The starting design was an antibody Fv, modelled against a bacterial DUF302 domain-containing protein.

Target sequence: MKQMMLQEKYPVFVLELGKNETSCKTVDDIAAKLKEKIAADKRVAWIAEFDHYAHTQKLGGEIAPEIKAAKNLVFCFGLALPNPNVLAVRPRSIGIADCGEKFVINFMEAPMKPANEAMESWAKALKDLG

Starting design: VH: QITLKESGPTLVKPTQTLTLTCTFSGFSLATSFVLASWIRQPPGKALEWLASILTSDKKYNNPSLKSRLTVTKDTSKNQVVLTMTNMDPVDTATYYCARTDIDNWLYLDFDIWGQGTLVTVSS VL: DIQMTQSPSSLSTSVGDRVTITCRASQDILSDLAWYQQKPGKAPKLLIYAADTLQSGVASRFSGSGSGTDFTFTISSLQPEDVATYFCQQSHSYPDTFGQGTKLEIK

Structure prediction before any mutation:
């Protein structure tokens, strides 16, 4: 994955995944594979998926022409809620966009190194075709 | 200054139930965010994780021993208890309790161990 | 279950030497690996967690590296008090699993 600064401030990890590099055909295929990865990790729990494309359409919002579908997957790291301030950094989300010839998979850098390593590993595993 | 100490029988006959107690000193199970675990080491062999319990009473058991293991806690006594049914000579091992500090979020290593207690299973 | 394969099984070397021990996981465990020291008749002591992070109060001659499936533990300059058995342990998936250990001795 490549790291970049969103709006010159917010560090994000981005994977641009050509449709010829993955067995996944749709955003839902990607979501299913990431769900499996989350289920295998004892430190993280699945929460929900959010159809960001449908949400934006419902609001009457503009969608960039290259975005054909978009979802956010929501999940949470940790075995405890030790103080109220952890709510500022949990849960986490991975974004998935279908941009025609490629998917874009991204997430904002978490403050916890193991969380970033897990999310990056899950995303990289989507590149399963030569 | 945080310590764990295992206590219980050192000799058990085949088919009997083993009960071991881990007593925590220097911190409180009632107010701490910890995962308490039981791990054993057969003589000359690798360590084997048995079971874990959270302060919230959520429990995890090694699938290979799942039906034999019960882990419970008594926060008023600052103790965690392992019960293991149907003991066999192959269960002869040193039994340890250990702590994971889950307040540090995602690091699930065992940062504090008890001294261990040798349990021999013999006719 | 994730199998942890450790090598060498034993090692005899001299005070001041560099010691290297390896651990391989049967599948990707990210950086969810710890190293423990166990002296005869004693409980394990945590040295390194998260593959490369030194536990508080542990001497700086101990270090770790690696991610994924291949991990290395290093003692930069062996001291007499380092005679022990060393274990790796993965904490990525239940059940937690341990390497079989490396016995370290001084010539």
């Amino acid at each position: 994955m490549k790291q970049m600064m969103l709006q010159e401030k917010y560090p994000v990890f981005v994977l641009e995944l050509g449709k010829n590099e993955t067995s996944c055909k749709t955003v839902d295929d990607i979501a299913a594979k990431l769900k499996e990865k989350i289920a295998a990790d004892k430190r993280v729990a699945w929460i929900a998926e959010f159809d960001h494309y449908a949400h934006t359409q419902k609001l009457g919002g503009e969608i960039a022409p290259e975005i054909k579908a978009a979802k956010n997957l929501v999940f949470c790291f940790g075995l405890a809620l030790p103080n109220p301030n952890v709510l500022a950094v949990r849960p986490r989300s991975i974004g998935i966009a279908d941009c025609g010839e490629k998917f874009v998979i991204n997430f904002m850098e978490a403050p916890m190194k193991p969380a970033n390593e897990a999310m990056e590993s899950w995303a990289k595993a989507l590149k399963d075709l030569g | 200054q945080i310590t764990l100490k295992e206590s219980g029988p050192t000799l058990v006959k085949p088919t009997q139930t083993l009960t071991l107690t881990c007593t925590f000193s220097g911190f409180s199970l009632a107010t701490s965010f910890v995962l308490a675990s039981w791990i054993r080491q057969p003589p000359g062999k690798a360590l084997e994780w048995l079971a874990s319990i959270l302060t919230s009473d959520k429990k995890y058991n090694n699938p290979s021993l799942k039906s034999r293991l019960t882990v419970t806690k008594d926060t008023s006594k600052n103790q965690v208890v392992l019960t293991m049914t149907n003991m066999d000579p192959v269960d002869t091992a040193t039994y340890y309790c250990a702590r994971t500090d889950i307040d540090n979020w995602l690091y699930l290593d065992f940062d504090i161990w008890g001294q261990g207690t040798l349990v021999t299973v013999s006719s | 279950d994730i199998q942890m394969t450790q090598s060498p099984s034993s090692l005899s070397t001299s005070v001041g030497d560099r010691v290297t021990i390896t651990c391989r996981a049967s599948q990707d465990i990210l950086s969810d690996l710890a190293w423990y020291q166990q002296k005869p008749g004693k409980a394990p002591k945590l040295l390194i967690y998260a593959a490369d992070t030194l536990q508080s109060g542990v001497a700086s001659r101990f270090s770790g590296s690696g991610s994924g499936t291949d991990f290395t533990f290093t003692i930069s300059s062996l001291q007499p008090e380092d005679v022990a058995t060393y274990f790796c342990q993965q904490s990525h998936s239940y059940p937690d699993t341990f390497g079989q250990g490396t016995k370290l001795e001084i010539k």

Binder residues carry the prefix H: (heavy chain) or L: (light chain) and are numbered sequentially along each chain. Target residues have no prefix. All structures and effects on binding were computed, not measured.

CDR-H3 lay across a largely nonpolar surface formed by F77, L79, A80, M112 and P114. CDR-L3 met the loop around K42, and CDR-L1 reached the helix bearing E117, A118 and S121. Each candidate was made from the best design so far, called the reference, and compared with it.

## Candidate 1: CDR-H3 and CDR-L3

In the H:D103M/H:L106A/L:Y94E variant, the predicted bond with the target was weaker than in the reference. H:L106 had packed against F77, M112, P114 and A115, L:Y94 had rested on K42, and H:D103 had grazed P82. The variant could not be placed reliably, so the loss of nonpolar packing was only a plausible explanation.

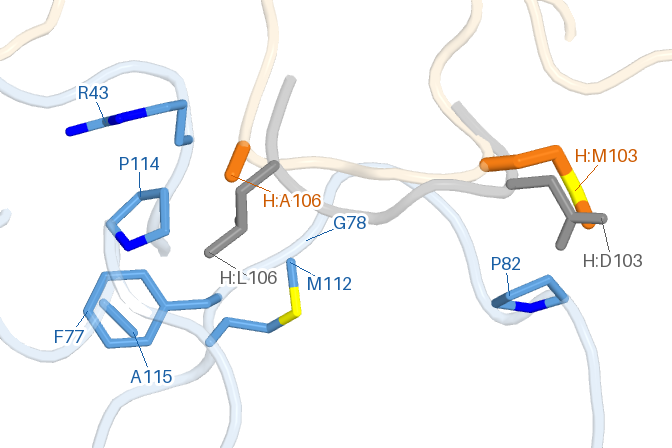
H:L106A and H:D103M near R43, F77, P82 and M112, with old side chains gray, new ones orange and target residues blue. Only one of the repeated predictions is pictured each time, with dashes for its possible hydrogen bonds; the description keeps to bonds found in a majority of the models.

## Candidate 2: three leucines

H:L54F/H:L106K/L:L30F was predicted to destabilize the complex greatly. Lysine brought a charge to the mostly nonpolar site of H:L106, and phenylalanine added bulk where L:L30 had met A118. H:L54 had made no steady contact. No dependable pose emerged to show which change mattered.

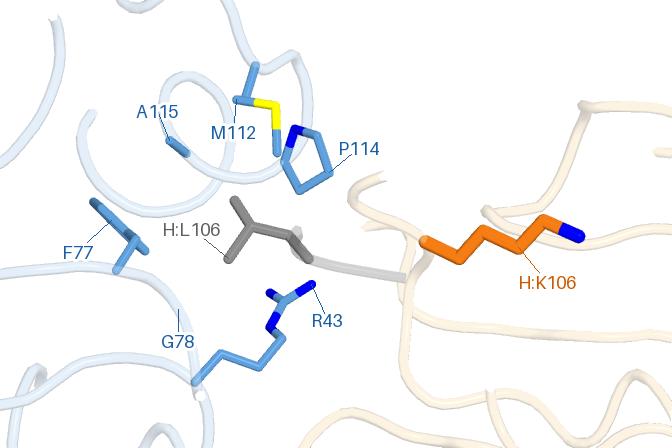
H:L106K, laid onto the earlier design's pose, beside R43, F77, M112 and P114.

## Candidate 3: two acidic side chains

Adding H:D103E/L:S91D was expected to tighten binding, and this became the reference. The longer H:E103 packed against P82, which aspartate had only brushed. L:D91 gave up serine's backbone hydrogen bond with K42 and scarcely reached that residue, while the contacts of H:I102 with L79 and L:S93 with A40 lapsed. The added packing, or more negative charge near K42 and R43, may have outweighed these losses.

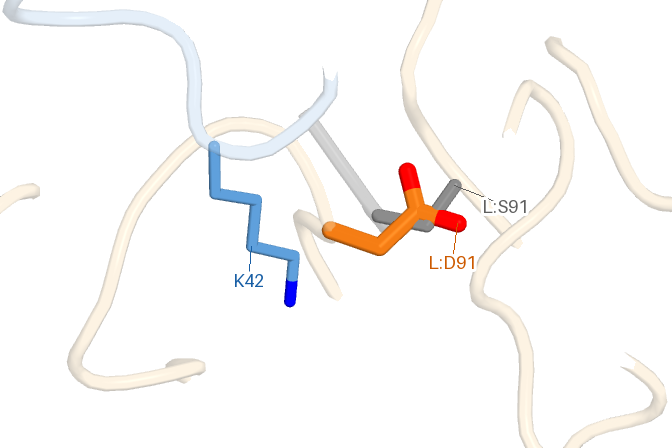
L:S91D beside target K42.

## Candidate 4: histidine to asparagine

In the L:H92N variant, modelled binding was weaker than in the reference. Asparagine kept the backbone-to-backbone hydrogen bond with K42 but lost histidine's packing against D41, and H:L106 lost its backbone hydrogen bond to R43. The ring probably helped to seat the binder on this loop.

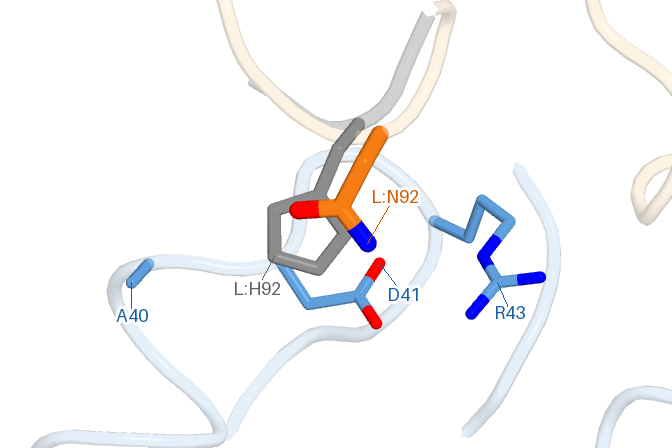
L:H92N with target A40, D41 and R43.

## Candidate 5: around R43

The computed outcome of H:L106R/L:D32Y/L:D91N was a more stable complex, and all three changes were carried forward. L:Y32 still lay against R43, giving up a salt bridge but removing a negative charge close to D41. L:N91 hydrogen-bonded to R43.

H:R106 retained only the contact with P114, while H:W105 now made a backbone hydrogen bond to R43 and lay against F77 and P114. Relief of charge repulsion and the new hydrogen bonds may have supplied the gain, with tryptophan covering for the missing leucine.

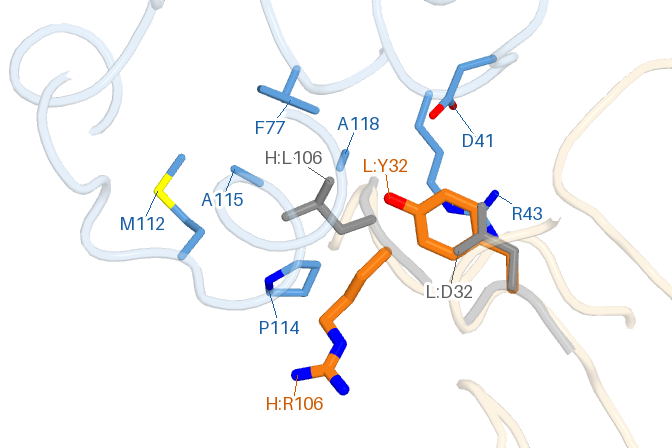
H:L106R and L:D32Y among target D41, R43, F77 and P114.

## Candidate 6: two light-chain hydrogen bonds

Adding L:D28N/L:S93W was expected to make binding much weaker. L:D28 had hydrogen-bonded to S121, and L:S93 to the backbone of A40. The variant's placement was uncertain, but a bulky indole seemed unlikely to fit where a small hydroxyl had approached the target backbone.

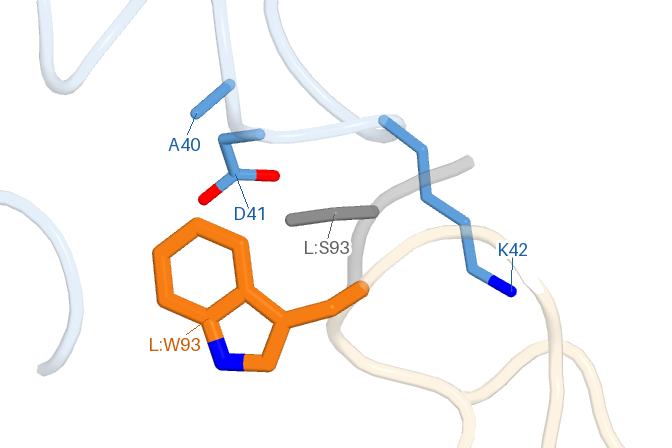
L:S93W beside target A40, D41 and K42.

## Candidate 7: CDR-H2 and CDR-H3

In the H:Y60S/H:W105T/H:R106L variant, the predicted bond with the target was stronger, making it the new reference. H:T105 surrendered tryptophan's broad contacts and only skimmed M112. The restored H:L106 packed against F77, M112 and P114 and took back the backbone hydrogen bond to R43, while H:Y107 and L:Y32 gained contact with P114.

Neither residue at H:60 touched the target steadily. Leucine probably suited the nonpolar patch better than arginine, although its contribution was not isolated.

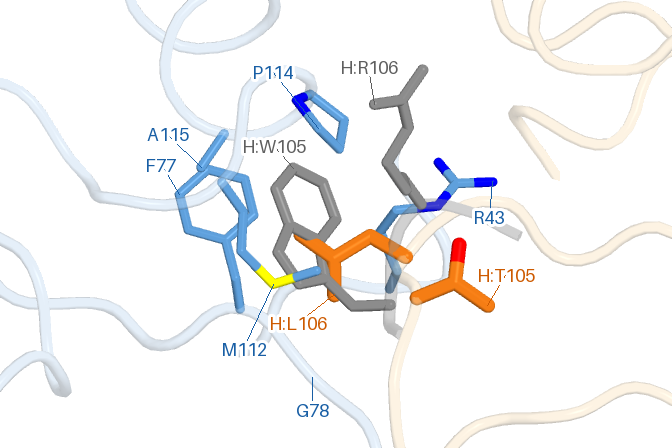
H:W105T and H:R106L near R43, F77, M112 and P114, with the old binder laid onto the new pose.

## Candidate 8: CDR-L1 and CDR-L3

L:L30N/L:N91Y/L:H92N strongly destabilized the modelled complex. The changes replaced a leucine resting on A118, an asparagine bonded to R43 and a histidine packed against A40 and D41. No trustworthy pose was obtained. L:H92N had already been unfavorable alone and may have accounted for part of the loss.

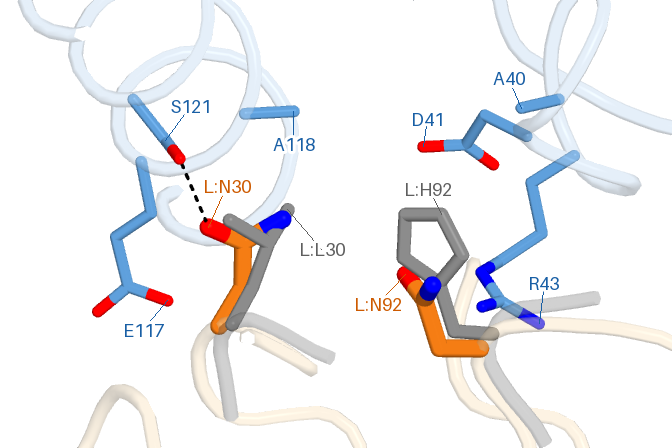
L:H92N and L:L30N with target A40, D41, R43 and A118.

## Candidate 9: amide to carboxylate

Adding L:N91D was predicted to tighten binding, and the change was kept. Aspartate preserved the backbone hydrogen bond to R43 and replaced asparagine's other hydrogen bond with a salt bridge. H:L106 and L:H92 also gained contacts with R43, and L:S31 bonded to E117, although L:H92 left A40.

Because the two side chains are nearly the same size, charge pairing was the likely cause. The same aspartate had formed no such bridge in candidate 3, perhaps because L:D32 was then paired with R43.

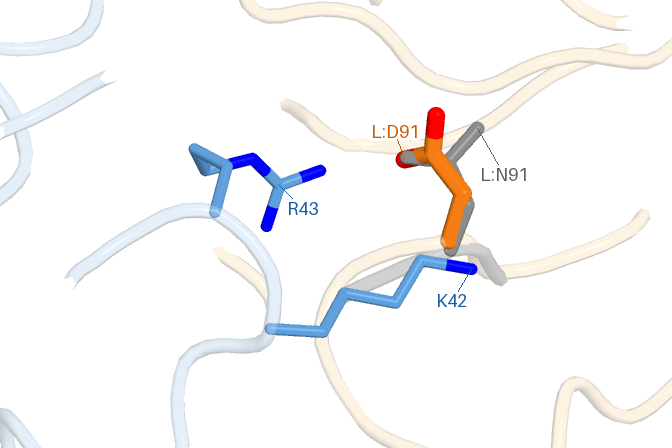
L:N91D beside target K42 and R43.

## Candidate 10: partners of K42 and P114

In the H:Y107H/L:Y94L/L:D96L variant, computed binding was far weaker than in the reference. K42 had been held by the ring of L:Y94 and a salt bridge from L:D96, while H:Y107 had rested on P114. The new contacts could not be established, but leucine cannot form a salt bridge and may have left the lysine's charge poorly compensated.

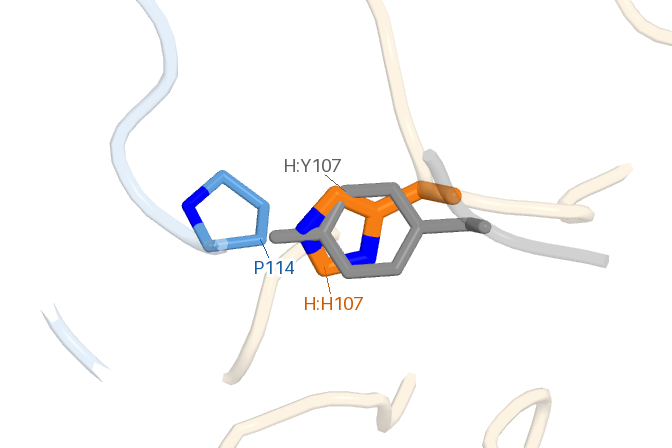
H:Y107H beside target P114.

## Candidate 11: methionine and tyrosine

The predicted outcome of H:L106M/L:H92Y was a much less stable complex. Methionine reproduced leucine's contacts except that with A115. Tyrosine kept the contacts with D41 and K42 and added A40, but lost the backbone hydrogen bond to R43. These modest differences did not readily explain so large a loss.

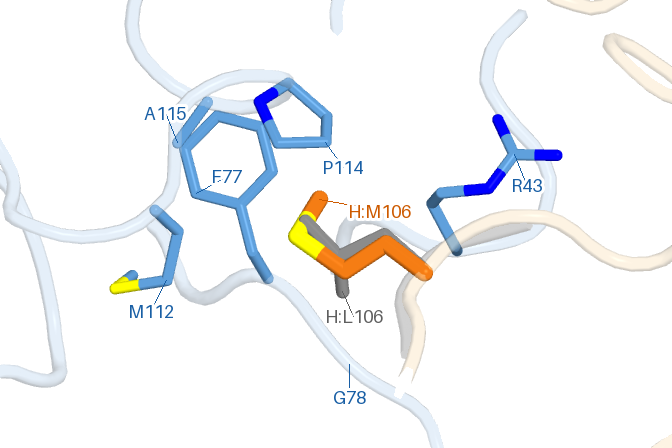
H:L106M among target R43, F77, M112, P114 and A115.

## Candidate 12: the third loop of each chain

Adding H:E103D/H:L108I/L:H92N was expected to weaken binding sharply. H:L108 had fitted against K42, R43 and L79, whereas H:E103 had only a marginal contact with P82 in this reference. Isoleucine branches closer to the backbone and may have disturbed that fit, compounding the cost of L:H92N. The pose was too uncertain to confirm this.

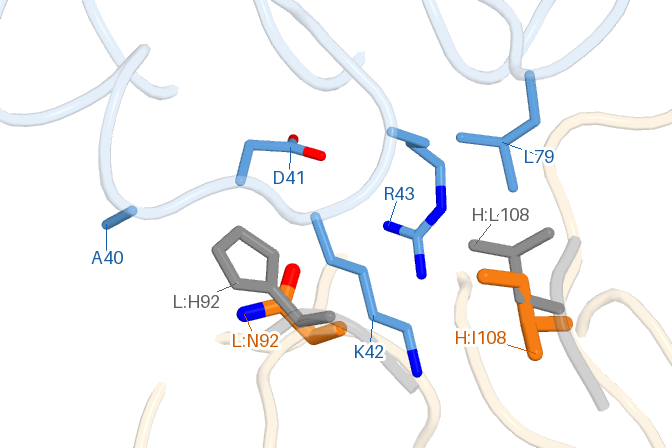
H:L108I and L:H92N near target D41, K42, R43 and L79.

## Candidate 13: a tyrosine hydroxyl

In the L:Y32F variant, the modelled bond with the target was weaker than in the reference. The ring still lay against R43 and P114, and L:L30 gained contact with S121, but R43 lost its packing with H:L108 and its backbone hydrogen bond with L:H92. The hydroxyl had shown no hydrogen bond to the target, so its contribution may have been indirect.

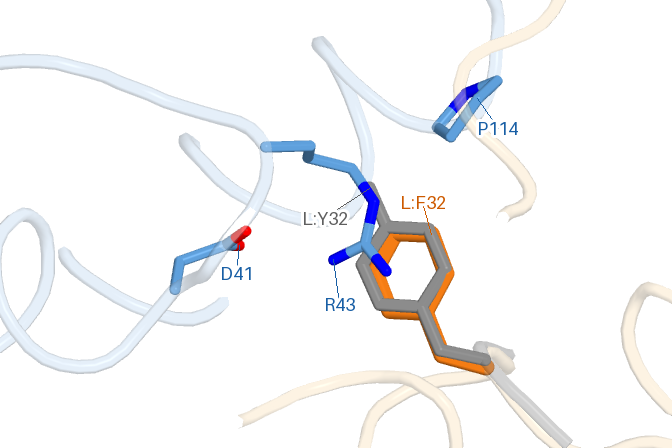
L:Y32F with target D41, R43 and P114.

## Candidate 14: across the light chain

L:D28S/L:Y32W/L:S93D was computed to destabilize the complex. Tryptophan kept tyrosine's contacts, reached A118 and hydrogen-bonded to E117. However, the hydrogen bonds from L:28 to S121 and from L:93 to A40 disappeared, and L:H92 lost its hold on D41 and K42. The larger aromatic surface apparently did not make up for these losses.

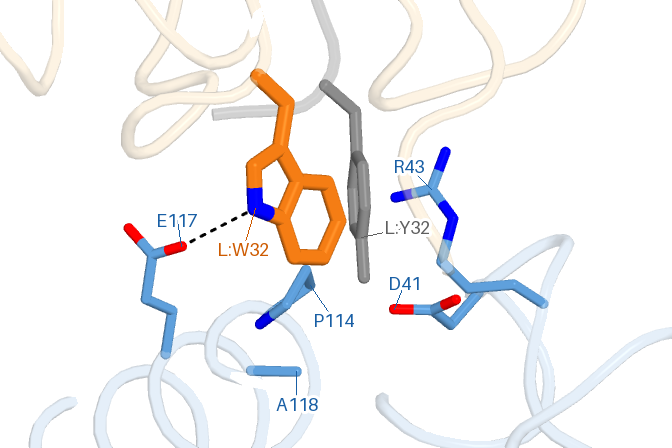
L:Y32W among target R43, P114, E117 and A118.

## Candidate 15: serine to tyrosine

Adding L:S93Y was predicted to make binding much weaker. Serine's hydrogen bond to the A40 backbone gave way to glancing contacts with A40 and K42. Some neighbors gained contacts, but L:D28 lost its bond to S121, L:H92 left D41 and H:L108 left R43. The ring was probably too large for the site and shifted the surrounding interface.

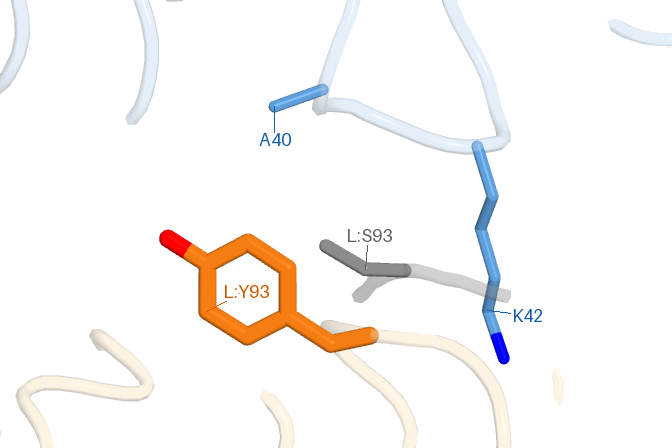
L:S93Y beside target A40 and K42.

## Candidate 16: adjacent carboxylates

The modelled outcome of L:D91E/L:H92D was a greatly destabilized complex. Glutamate retained the salt bridge with R43, but L:D92 lost the packing against D41 and the backbone pairing with K42. The hydrogen bonds of L:D28 and L:S93 also disappeared. Repulsion between L:D92 and D41 was a plausible cause, though the longer acid at L:91 may have contributed.

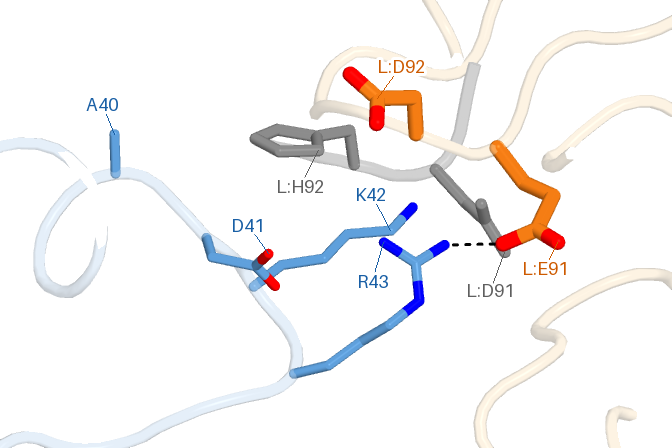
L:H92D and L:D91E with target A40, D41, K42 and R43.

## Candidate 17: within CDR-H3

In the H:N104D/H:Y107L variant, predicted binding was far weaker than in the reference. H:104 remained peripheral, brushing P82, M112 and now N83. Leucine at H:107 hardly reached P114, and R43 lost its packing with H:L106 and its backbone hydrogen bond with L:H92. Aromatic rings pack well against proline, so removing tyrosine was a likely cost, although the added charge could not be excluded.

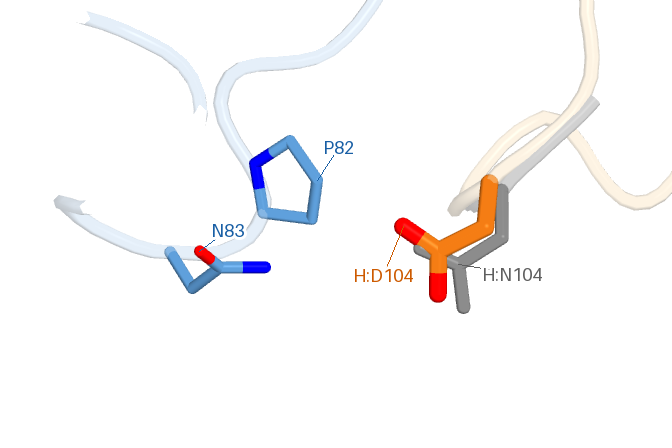
H:N104D near target P82 and N83.

## What the target favored

The best design was candidate 9, whose predicted binding was far stronger than that of the start and whose interface was modelled with confidence. It differed from the start by H:Y60S/H:D103E/H:W105T/L:D32Y/L:S91D.

Final design: VH: QITLKESGPTLVKPTQTLTLTCTFSGFSLATSFVLASWIRQPPGKALEWLASILTSDKKSNNPSLKSRLTVTKDTSKNQVVLTMTNMDPVDTATYYCARTDIENTLYLDFDIWGQGTLVTVSS VL: DIQMTQSPSSLSTSVGDRVTITCRASQDILSYLAWYQQKPGKAPKLLIYAADTLQSGVASRFSGSGSGTDFTFTISSLQPEDVATYFCQQDHSYPDTFGQGTKLEIK

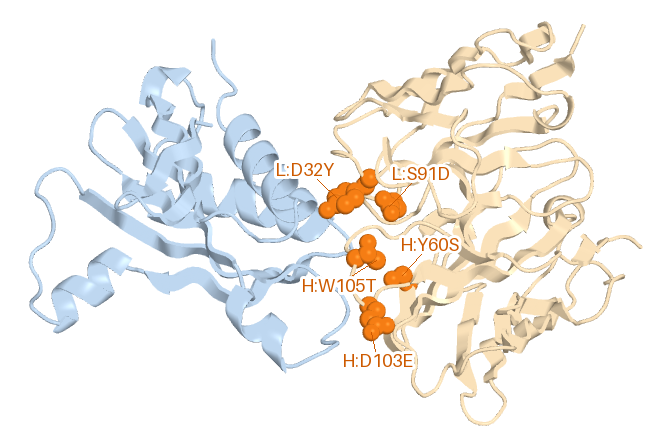
The whole final complex, with the target pale blue, the binder pale orange and the side chains that differ from the start as orange spheres.

The predictions favored a binder that gave both K42 and R43 an acidic partner and an aromatic neighbor: L:D96 and L:Y94 for the lysine, and L:D91 and L:Y32 for the arginine. Single changes supported aspartate over asparagine at L:91, tyrosine over phenylalanine at L:32, histidine over asparagine at L:92, and the small, hydrogen-bonding serine over tyrosine at L:93.

Beside this charged site, the preferred design offered nonpolar packing, with H:L106 against F77 and M112, H:Y107 on P114, and H:L108, H:I102 and H:F33 along the loop from L79 to P82. L:D28, L:L30 and L:S31 held the helix. The evidence at these positions came only from contacts or combined changes and was less decisive.

The predictions argued against bulk at L:93 and, more tentatively, against acids close to D41, the removal of K42's partners and the loss of tyrosine at H:107. Negative charge appeared most useful where it could reach K42 or R43 while staying clear of D41.